Engineer: A tyrosine on one helix of our target, a ribosomal subunit interface protein from a Patescibacteria bacterium, meets both CDR1 and CDR3 of our nanobody.

The target is: MNIYFQTKSVEINQREKNFMAHRLYLFNTFFSWDTNAYIDIERTRPSHHGDDLYYVSIKIDDPQNQYFTEEYQENIRKAFDQAYRDMFRVVRSHRNKSRNLARRAGAKIKKLLKKRR

The starting binder is: QVQLVESVGGLVQPGDSLRLSCAASGPSKGFFSWAWFRQVPGKEREFVSHIDVIGDINYADSVEGRFTISRDSAKRTVYLQMNTLAPEDTAAYYCAATDHPPDYVPDPSGYDSWGQGTLVTVSS

A model of the two together, with the target as the first chain:
């Protein structure tokens, strides 16, 4: 897995990068080794009188699938944690659906092979 | 179990170049960080270079500007391009890796997977 950071109007230090990248690295069990992950971080202003909000998005490009989550929160860590949890749910849900489809397809193939033999 | 396998080293002359590779084999989740270390008999293992999944790269002062570390994630391989080799670069070179960001990159104790080592000899 390769992990890419892009920032706008905010700076993140190496310890913050390492933390976020390591969390995404744990998804490596669901993807091929040639997977790219993109973390976009932006400091935004919801209004001229409001406190700053922080935007975090996570995009994962697997050779067969693409996943995207995004969040706005009061700080980078909260935005990342929520986008990460959302990503974990989306990836797990898609994986369970794909395994169920593979089981159904496998059962159909076995039935056809029995019929022909 | 994942295994780290270094390429064959060699005997070269001063000023020559040599490229080492380190490939992961077996069931693999990959690694977060990769490093090269080297050891001369009777001395402690010395840090050479490090790369991680973010593309963060570190070199020992003794090799900076002459050695280049790179990574091919599709091949699960890390490379060390060694240019302008000198007799002082003669050592056994070890590939190392870990599944966590190391607390201190030059510390060998931060790496839990190691290759067998490969000998590089720079003659005069």
């Amino acid at each position: 897995m390769n992990i890419y950071f892009q920032t706008k109007s905010v700076e993140i230090n190496q310890r913050e990068k390492n933390f976020m990248a390591h969390r995404l690295y744990l998804f490596n069990t669901f993807f091929s080794w040639d997977t790219n992950a993109y973390i976009d971080i932006e400091r935004t202003r919801p209004s001229h009188h409001g406190d700053d909000l922080y935007y975090v998005s996570i995009k994962i490009d697997d050779p067969q699938n693409q996943y995207f989550t995004e969040e706005y929160q009061e700080n980078i860590r909260k935005a990342f944690d929520q986008a990460y949890r959302d990503m974990f749910r989306v990836v797990r849900s898609h994986r369970n659906k794909s395994r169920n489809l593979a089981r159904r397809a496998g059962a159909k193939i076995k039935k056809l092979l029995k019929k022909r033999r | 179990q994942v295994q780290l396998v270094e390429s064959v080293g060699g005997l070269v002359q001063p000023g020559d170049s040599l490229r080492l590779s380190c490939a992961a084999s077996g069931p693999s989740k990959g690694f977060f960080s990769w490093a090269w270390f080297r050891q001369v008999p009777g001395k402690e293992r010395e840090f050479v270079s490090h790369i991680d999944v973010i593309g963060d790269i570190n070199y020992a002062d003794s090799v900076e500007g002459r050695f280049t570390i790179s990574r091919d994630s599709a091949k699960r391989t890390v490379y060390l391009q060694m240019n302008t080799l000198a007799p002082e670069d003669t050592a056994a070179y070890y590939c190392a890796a870990t599944d966590h960001p190391p607390d201190y990159v030059p510390d060998p104790s931060g790496y839990d997977s190691w290759g067998q080592g490969t000998l590089v000899t720079v003659s005069s």

Analyst: That is target Tyr25, numbering each chain sequentially rather than by an antibody scheme. The complexes are computed models, so every structure and binding outcome is a prediction, not a measurement.

Engineer: Take G30S in CDR1. The binder's Gly30 hydrogen-bonds through its backbone to target Tyr25.

Analyst: It is a large predicted loss, with no reliable binding geometry. The loop may need a backbone shape that suits glycine. The starting sequence remains the working design.

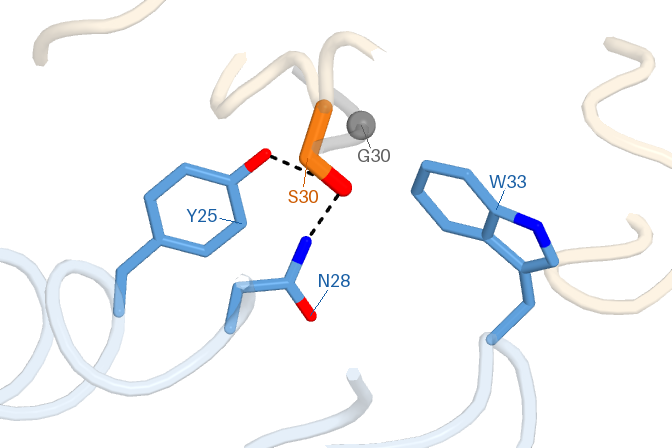
G30S beside target Tyr25, Asn28 and Trp33, with the old residue gray, the new orange and the target blue. In every panel, a dashed line is a polar contact in that particular model; the discussion ignores those that don't recur across predictions.

Engineer: What about K29R/I54V? Lys29 touches target Thr29 and makes a backbone hydrogen bond to Asn28, while Ile54 in CDR2 rests against target Phe5, Lys17 and Ala21.

Analyst: The calculation strongly disfavors the pair and cannot place it confidently. Arginine keeps the charge and valine the hydrophobicity, so shape may matter at either position.

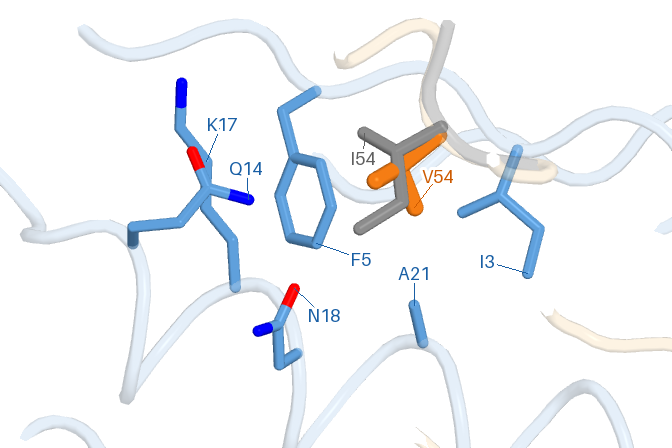
I54V overlaid on the earlier pose, near target Ile3, Phe5, Lys17 and Ala21.

Engineer: And S28A/F31H? In CDR1, Ser28 only grazes target Trp33, and Phe31 only grazes target Tyr25.

Analyst: This variant is a poorer predicted binder, with an uncertain placement. Such faint original contacts do not explain the loss.

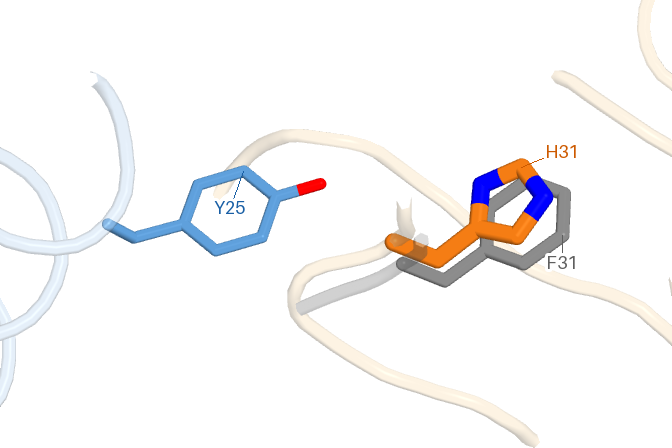
F31H beside target Tyr25.

Engineer: K29G/G30A changes the residues whose backbones bond to target Asn28 and Tyr25. What happens?

Analyst: It is predicted to destabilize the complex greatly, leaving no dependable pose. Shifting the glycine by one position may reshape the loop, though losing the lysine could also be responsible.

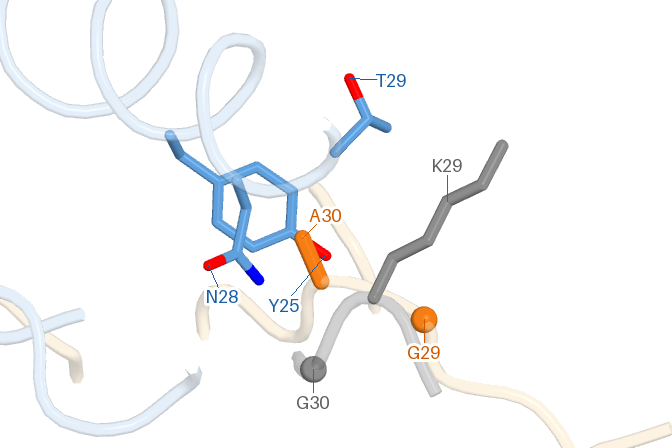
K29G/G30A overlaid on the earlier pose, near target Tyr25, Asn28 and Thr29.

Engineer: How does F32L/P101Q fare? Phe32 in CDR1 lies against target Ala21, His22 and Tyr25, and Pro101 in CDR3 against target Asn18 and His22.

Analyst: It is a much poorer predicted binder, and its contacts are unresolved. Both mutations replace a ring with a more flexible side chain, and either could loosen the fit on the helix.

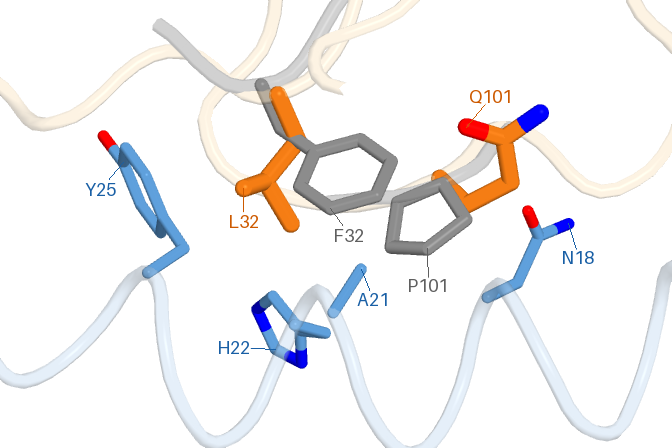
F32L/P101Q overlaid on the earlier pose, near target Asn18, Ala21, His22 and Tyr25.

Engineer: Consider V53N/D56V in CDR2. Val53 touches target Ile3 and pairs with it backbone to backbone, while Asp56 brushes target Gln14.

Analyst: The predicted loss is large, and no clear pose emerges. Polar asparagine may be ill suited beside the target's isoleucine, but its effect cannot be separated from that of D56V.

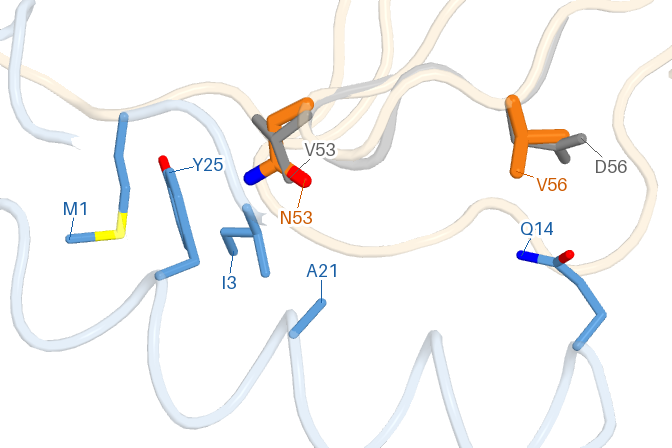
V53N/D56V overlaid on the earlier pose, near target Met1, Ile3, Gln14 and Tyr25.

Engineer: What of K29I/F32G, replacing the lysine beside target Asn28 and Thr29 and the ring against target Ala21, His22 and Tyr25?

Analyst: It is heavily disfavored by the calculation, without a trustworthy placement. Glycine presumably leaves a gap over the helix, and branched isoleucine might strain the loop.

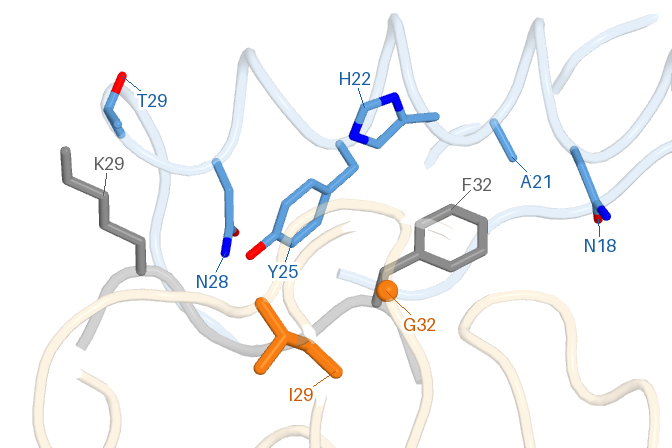
K29I/F32G overlaid on the earlier pose, near target Ala21, His22, Tyr25, Asn28 and Thr29.

Engineer: And K29H alone, at that contact with target Asn28 and Thr29?

Analyst: Predicted binding falls sharply, and the pose is uncertain. With this position isolated, the lysine side chain itself appears to matter.

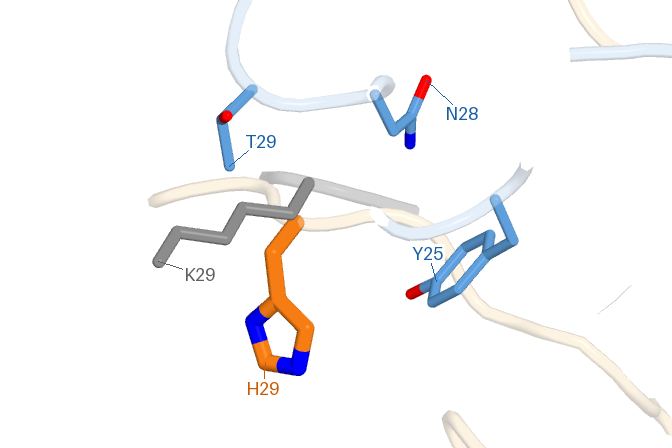
K29H overlaid on the earlier pose, near target Tyr25, Asn28 and Thr29.

Engineer: F31I replaces the ring that skims target Tyr25. What is the outcome?

Analyst: A large predicted loss, with no settled geometry. That light contact hardly accounts for it, so an effect on CDR1's own shape is possible.

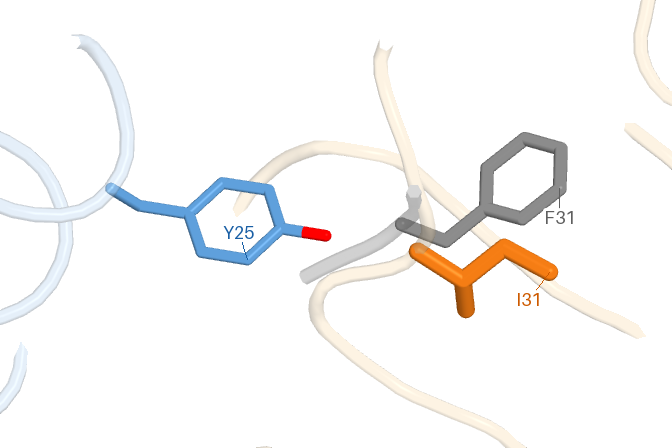
F31I beside target Tyr25.

Engineer: How about V53M, where the binder pairs with target Ile3?

Analyst: The calculation strongly disfavors it and finds no convincing pose. Methionine is hydrophobic but lacks valine's beta branch, which may help hold the extended backbone that strand pairing needs.

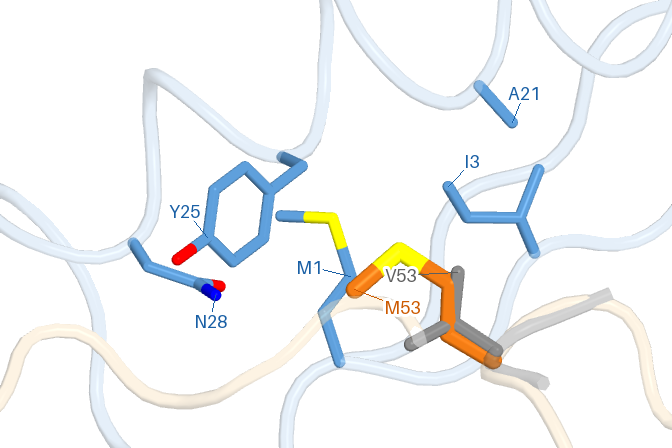
V53M among target Met1, Ile3, Ala21, Tyr25 and Asn28.

Engineer: What does K29V do in place of the lysine touching target Asn28 and Thr29?

Analyst: It gives a far poorer predicted binder whose placement is unclear. Valine has neither lysine's reach nor its charged tip, and either could matter.

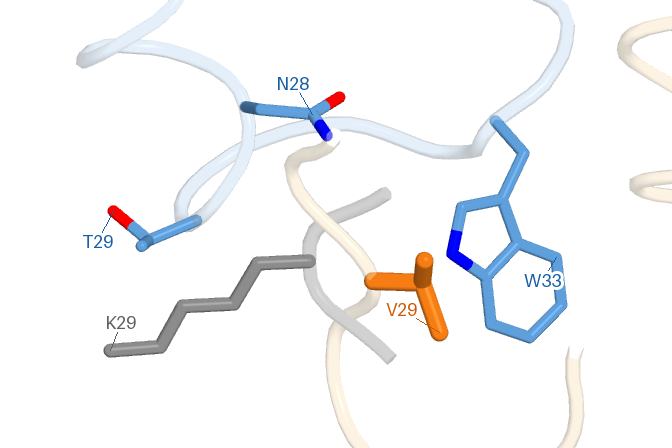
K29V overlaid on the earlier pose, near target Asn28, Thr29 and Trp33.

Engineer: And P101S, changing only the proline against target Asn18 and His22?

Analyst: That is predicted to destabilize the complex severely, with no contacts to rely on. Serine probably gives up both the ring's packing surface and its restraint on CDR3.

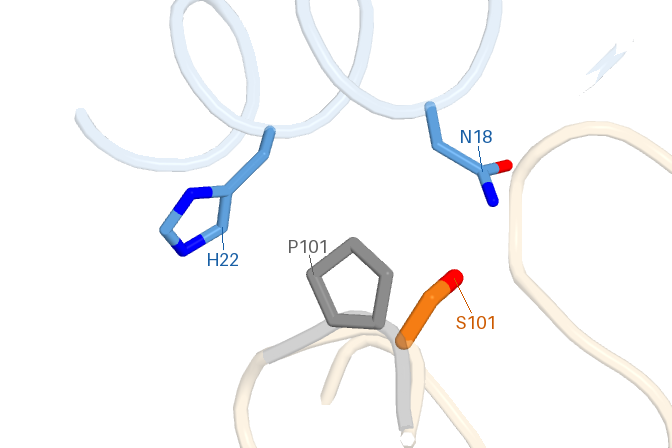
P101S overlaid on the earlier pose, near target Asn18 and His22.

Engineer: In CDR3, Asp99 leans on target Tyr25 and bonds through its backbone to target His22. What about D99V?

Analyst: The predicted loss is large and the pose unresolved. Valine's branching or the missing charge might disturb the loop that presents that backbone. The working design is still the starting sequence.

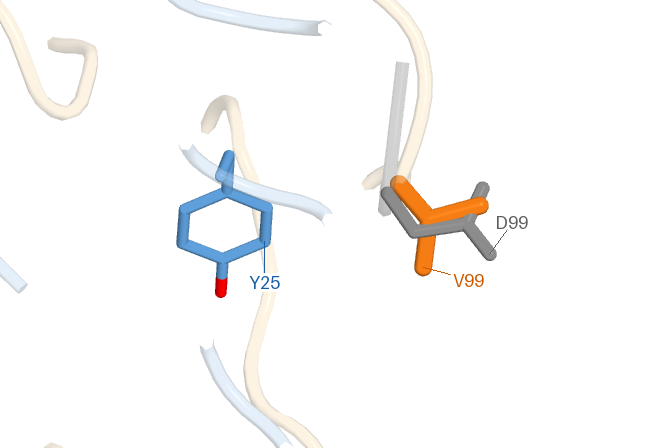
D99V beside target Tyr25.

Engineer: How does F31P/V53I fare? Phe31 skims target Tyr25, and Val53 pairs with target Ile3.

Analyst: It is favored by the calculation and becomes the working design. Ile53 keeps the backbone pairing and packs against target Met1, Ile3 and Tyr25. Target Trp33 now meets binder Pro31 and framework Ala24, and forms hydrogen bonds with the backbones of binder Pro27 and Ser28.

Isoleucine plausibly adds hydrophobic surface while preserving the beta branch, and proline may set CDR1 in a shape that receives the tryptophan. The mutations arrive together, so neither can take the credit alone.

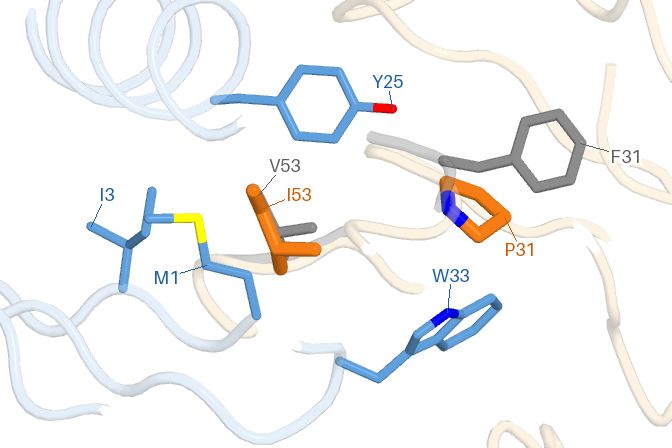
F31P/V53I among target Met1, Ile3, Tyr25 and Trp33.

Engineer: On that background, what about K29H/S33A? Lys29 now bonds to the backbone of target Tyr25 and touches both it and Asn28. Binder Ser33 has no consistent target contact.

Analyst: This is a much poorer predicted binder. His29 hydrogen-bonds to target Tyr25 and touches it, Asn28 and Thr29, while binder Ala33 stays unengaged. Elsewhere, binder Asp99 loses its backbone bond to target His22. Given the loss with K29H alone, histidine is the likelier cause despite its contacts.

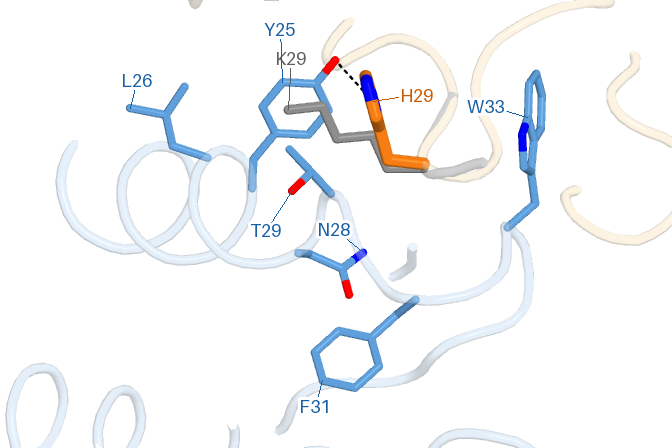
K29H among target Tyr25, Leu26, Asn28, Thr29 and Trp33.

Engineer: F32Y adds a hydroxyl to the ring against target Ala21, His22 and Tyr25. What follows?

Analyst: It is strongly disfavored by the calculation, with no credible pose. The site may lack room for the hydroxyl, or a partner to bond with it.

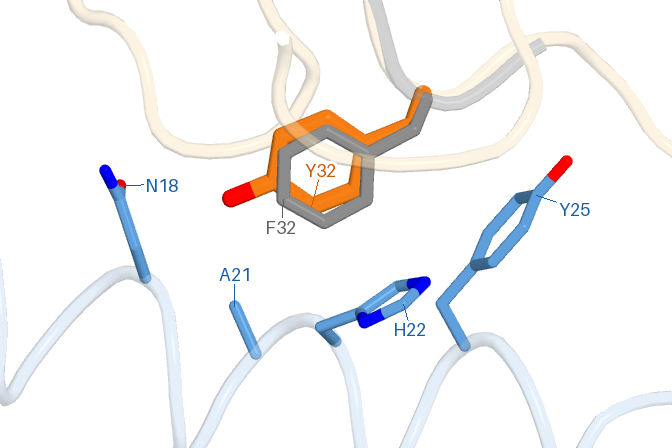
F32Y overlaid on the earlier pose, near target Asn18, Ala21, His22 and Tyr25.

Engineer: And D56T? In the working design, Asp56 rests against target Gln14.

Analyst: It is predicted to stabilize the complex and is carried forward. Thr56 keeps that contact and adds a hydrogen bond to Gln14. Its hydroxyl can both donate and accept, which may suit the glutamine amide better than a carboxylate does.

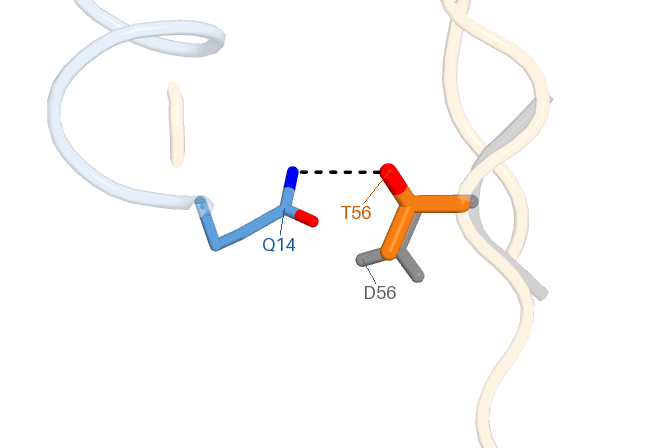
D56T beside target Gln14.

Engineer: What about P101L, at the proline touching target Asn18 and His22?

Analyst: It is a predicted loss, so proline stays. Leu101 still meets Asn18 but no longer His22, suggesting that the compact ring fits this patch better than a larger hydrophobic group.

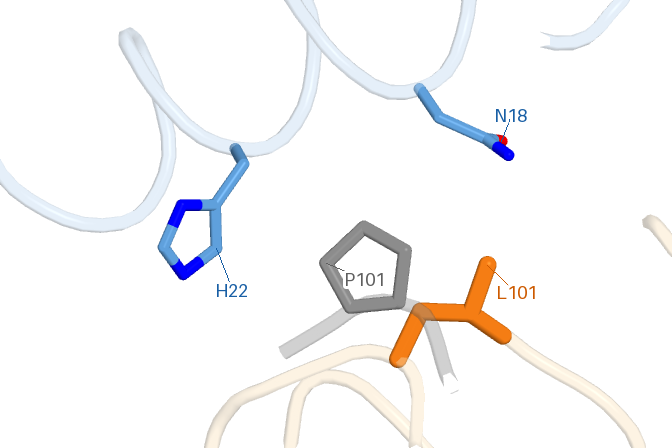
P101L beside target Asn18 and His22.

Engineer: Which design comes out best overall?

Analyst: The one carrying F31P/V53I/D56T. It is a far better predicted binder than the start, though confidence in its modeled interface is moderate.

Its sequence is: QVQLVESVGGLVQPGDSLRLSCAASGPSKGPFSWAWFRQVPGKEREFVSHIDIIGTINYADSVEGRFTISRDSAKRTVYLQMNTLAPEDTAAYYCAATDHPPDYVPDPSGYDSWGQGTLVTVSS

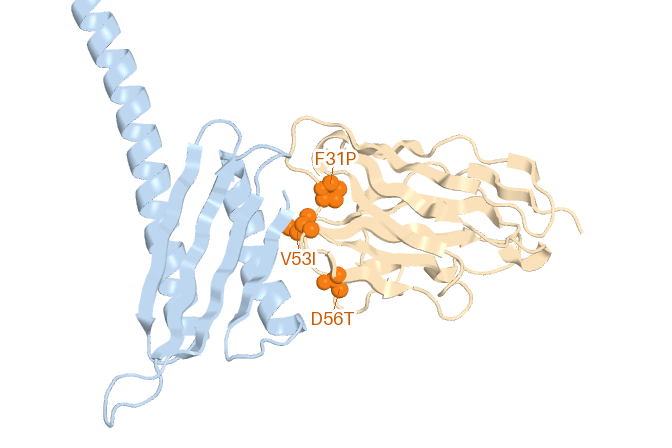
The final complex, with the target pale blue, the binder pale orange and the F31P/V53I/D56T side chains as orange spheres.

Engineer: So what does this target want from a binder?

Analyst: Along the target helix, around His22 and Tyr25, the predictions favor keeping the binder's long Lys29, small Gly30, nonpolar aromatic Phe32, acidic Asp99 and rigid Pro101. At target Ile3, they favor backbone pairing with a beta-branched hydrophobic residue, Ile53, with Ile54 packing alongside. Ile53 is favored jointly with Pro31, which meets target Trp33, and Thr56 supplies a small polar partner for target Gln14.

The binder's framework also takes part, with Arg71 and Ser73 bonding to target Asn2 and Arg76 touching target Trp33, but no variant tests those positions.

The predictions argue against replacing binder Lys29, Gly30, Asp99 or Pro101, adding a hydroxyl to Phe32, or placing isoleucine at 31 or methionine at 53. Even chemically similar substitutions can carry a large predicted cost here.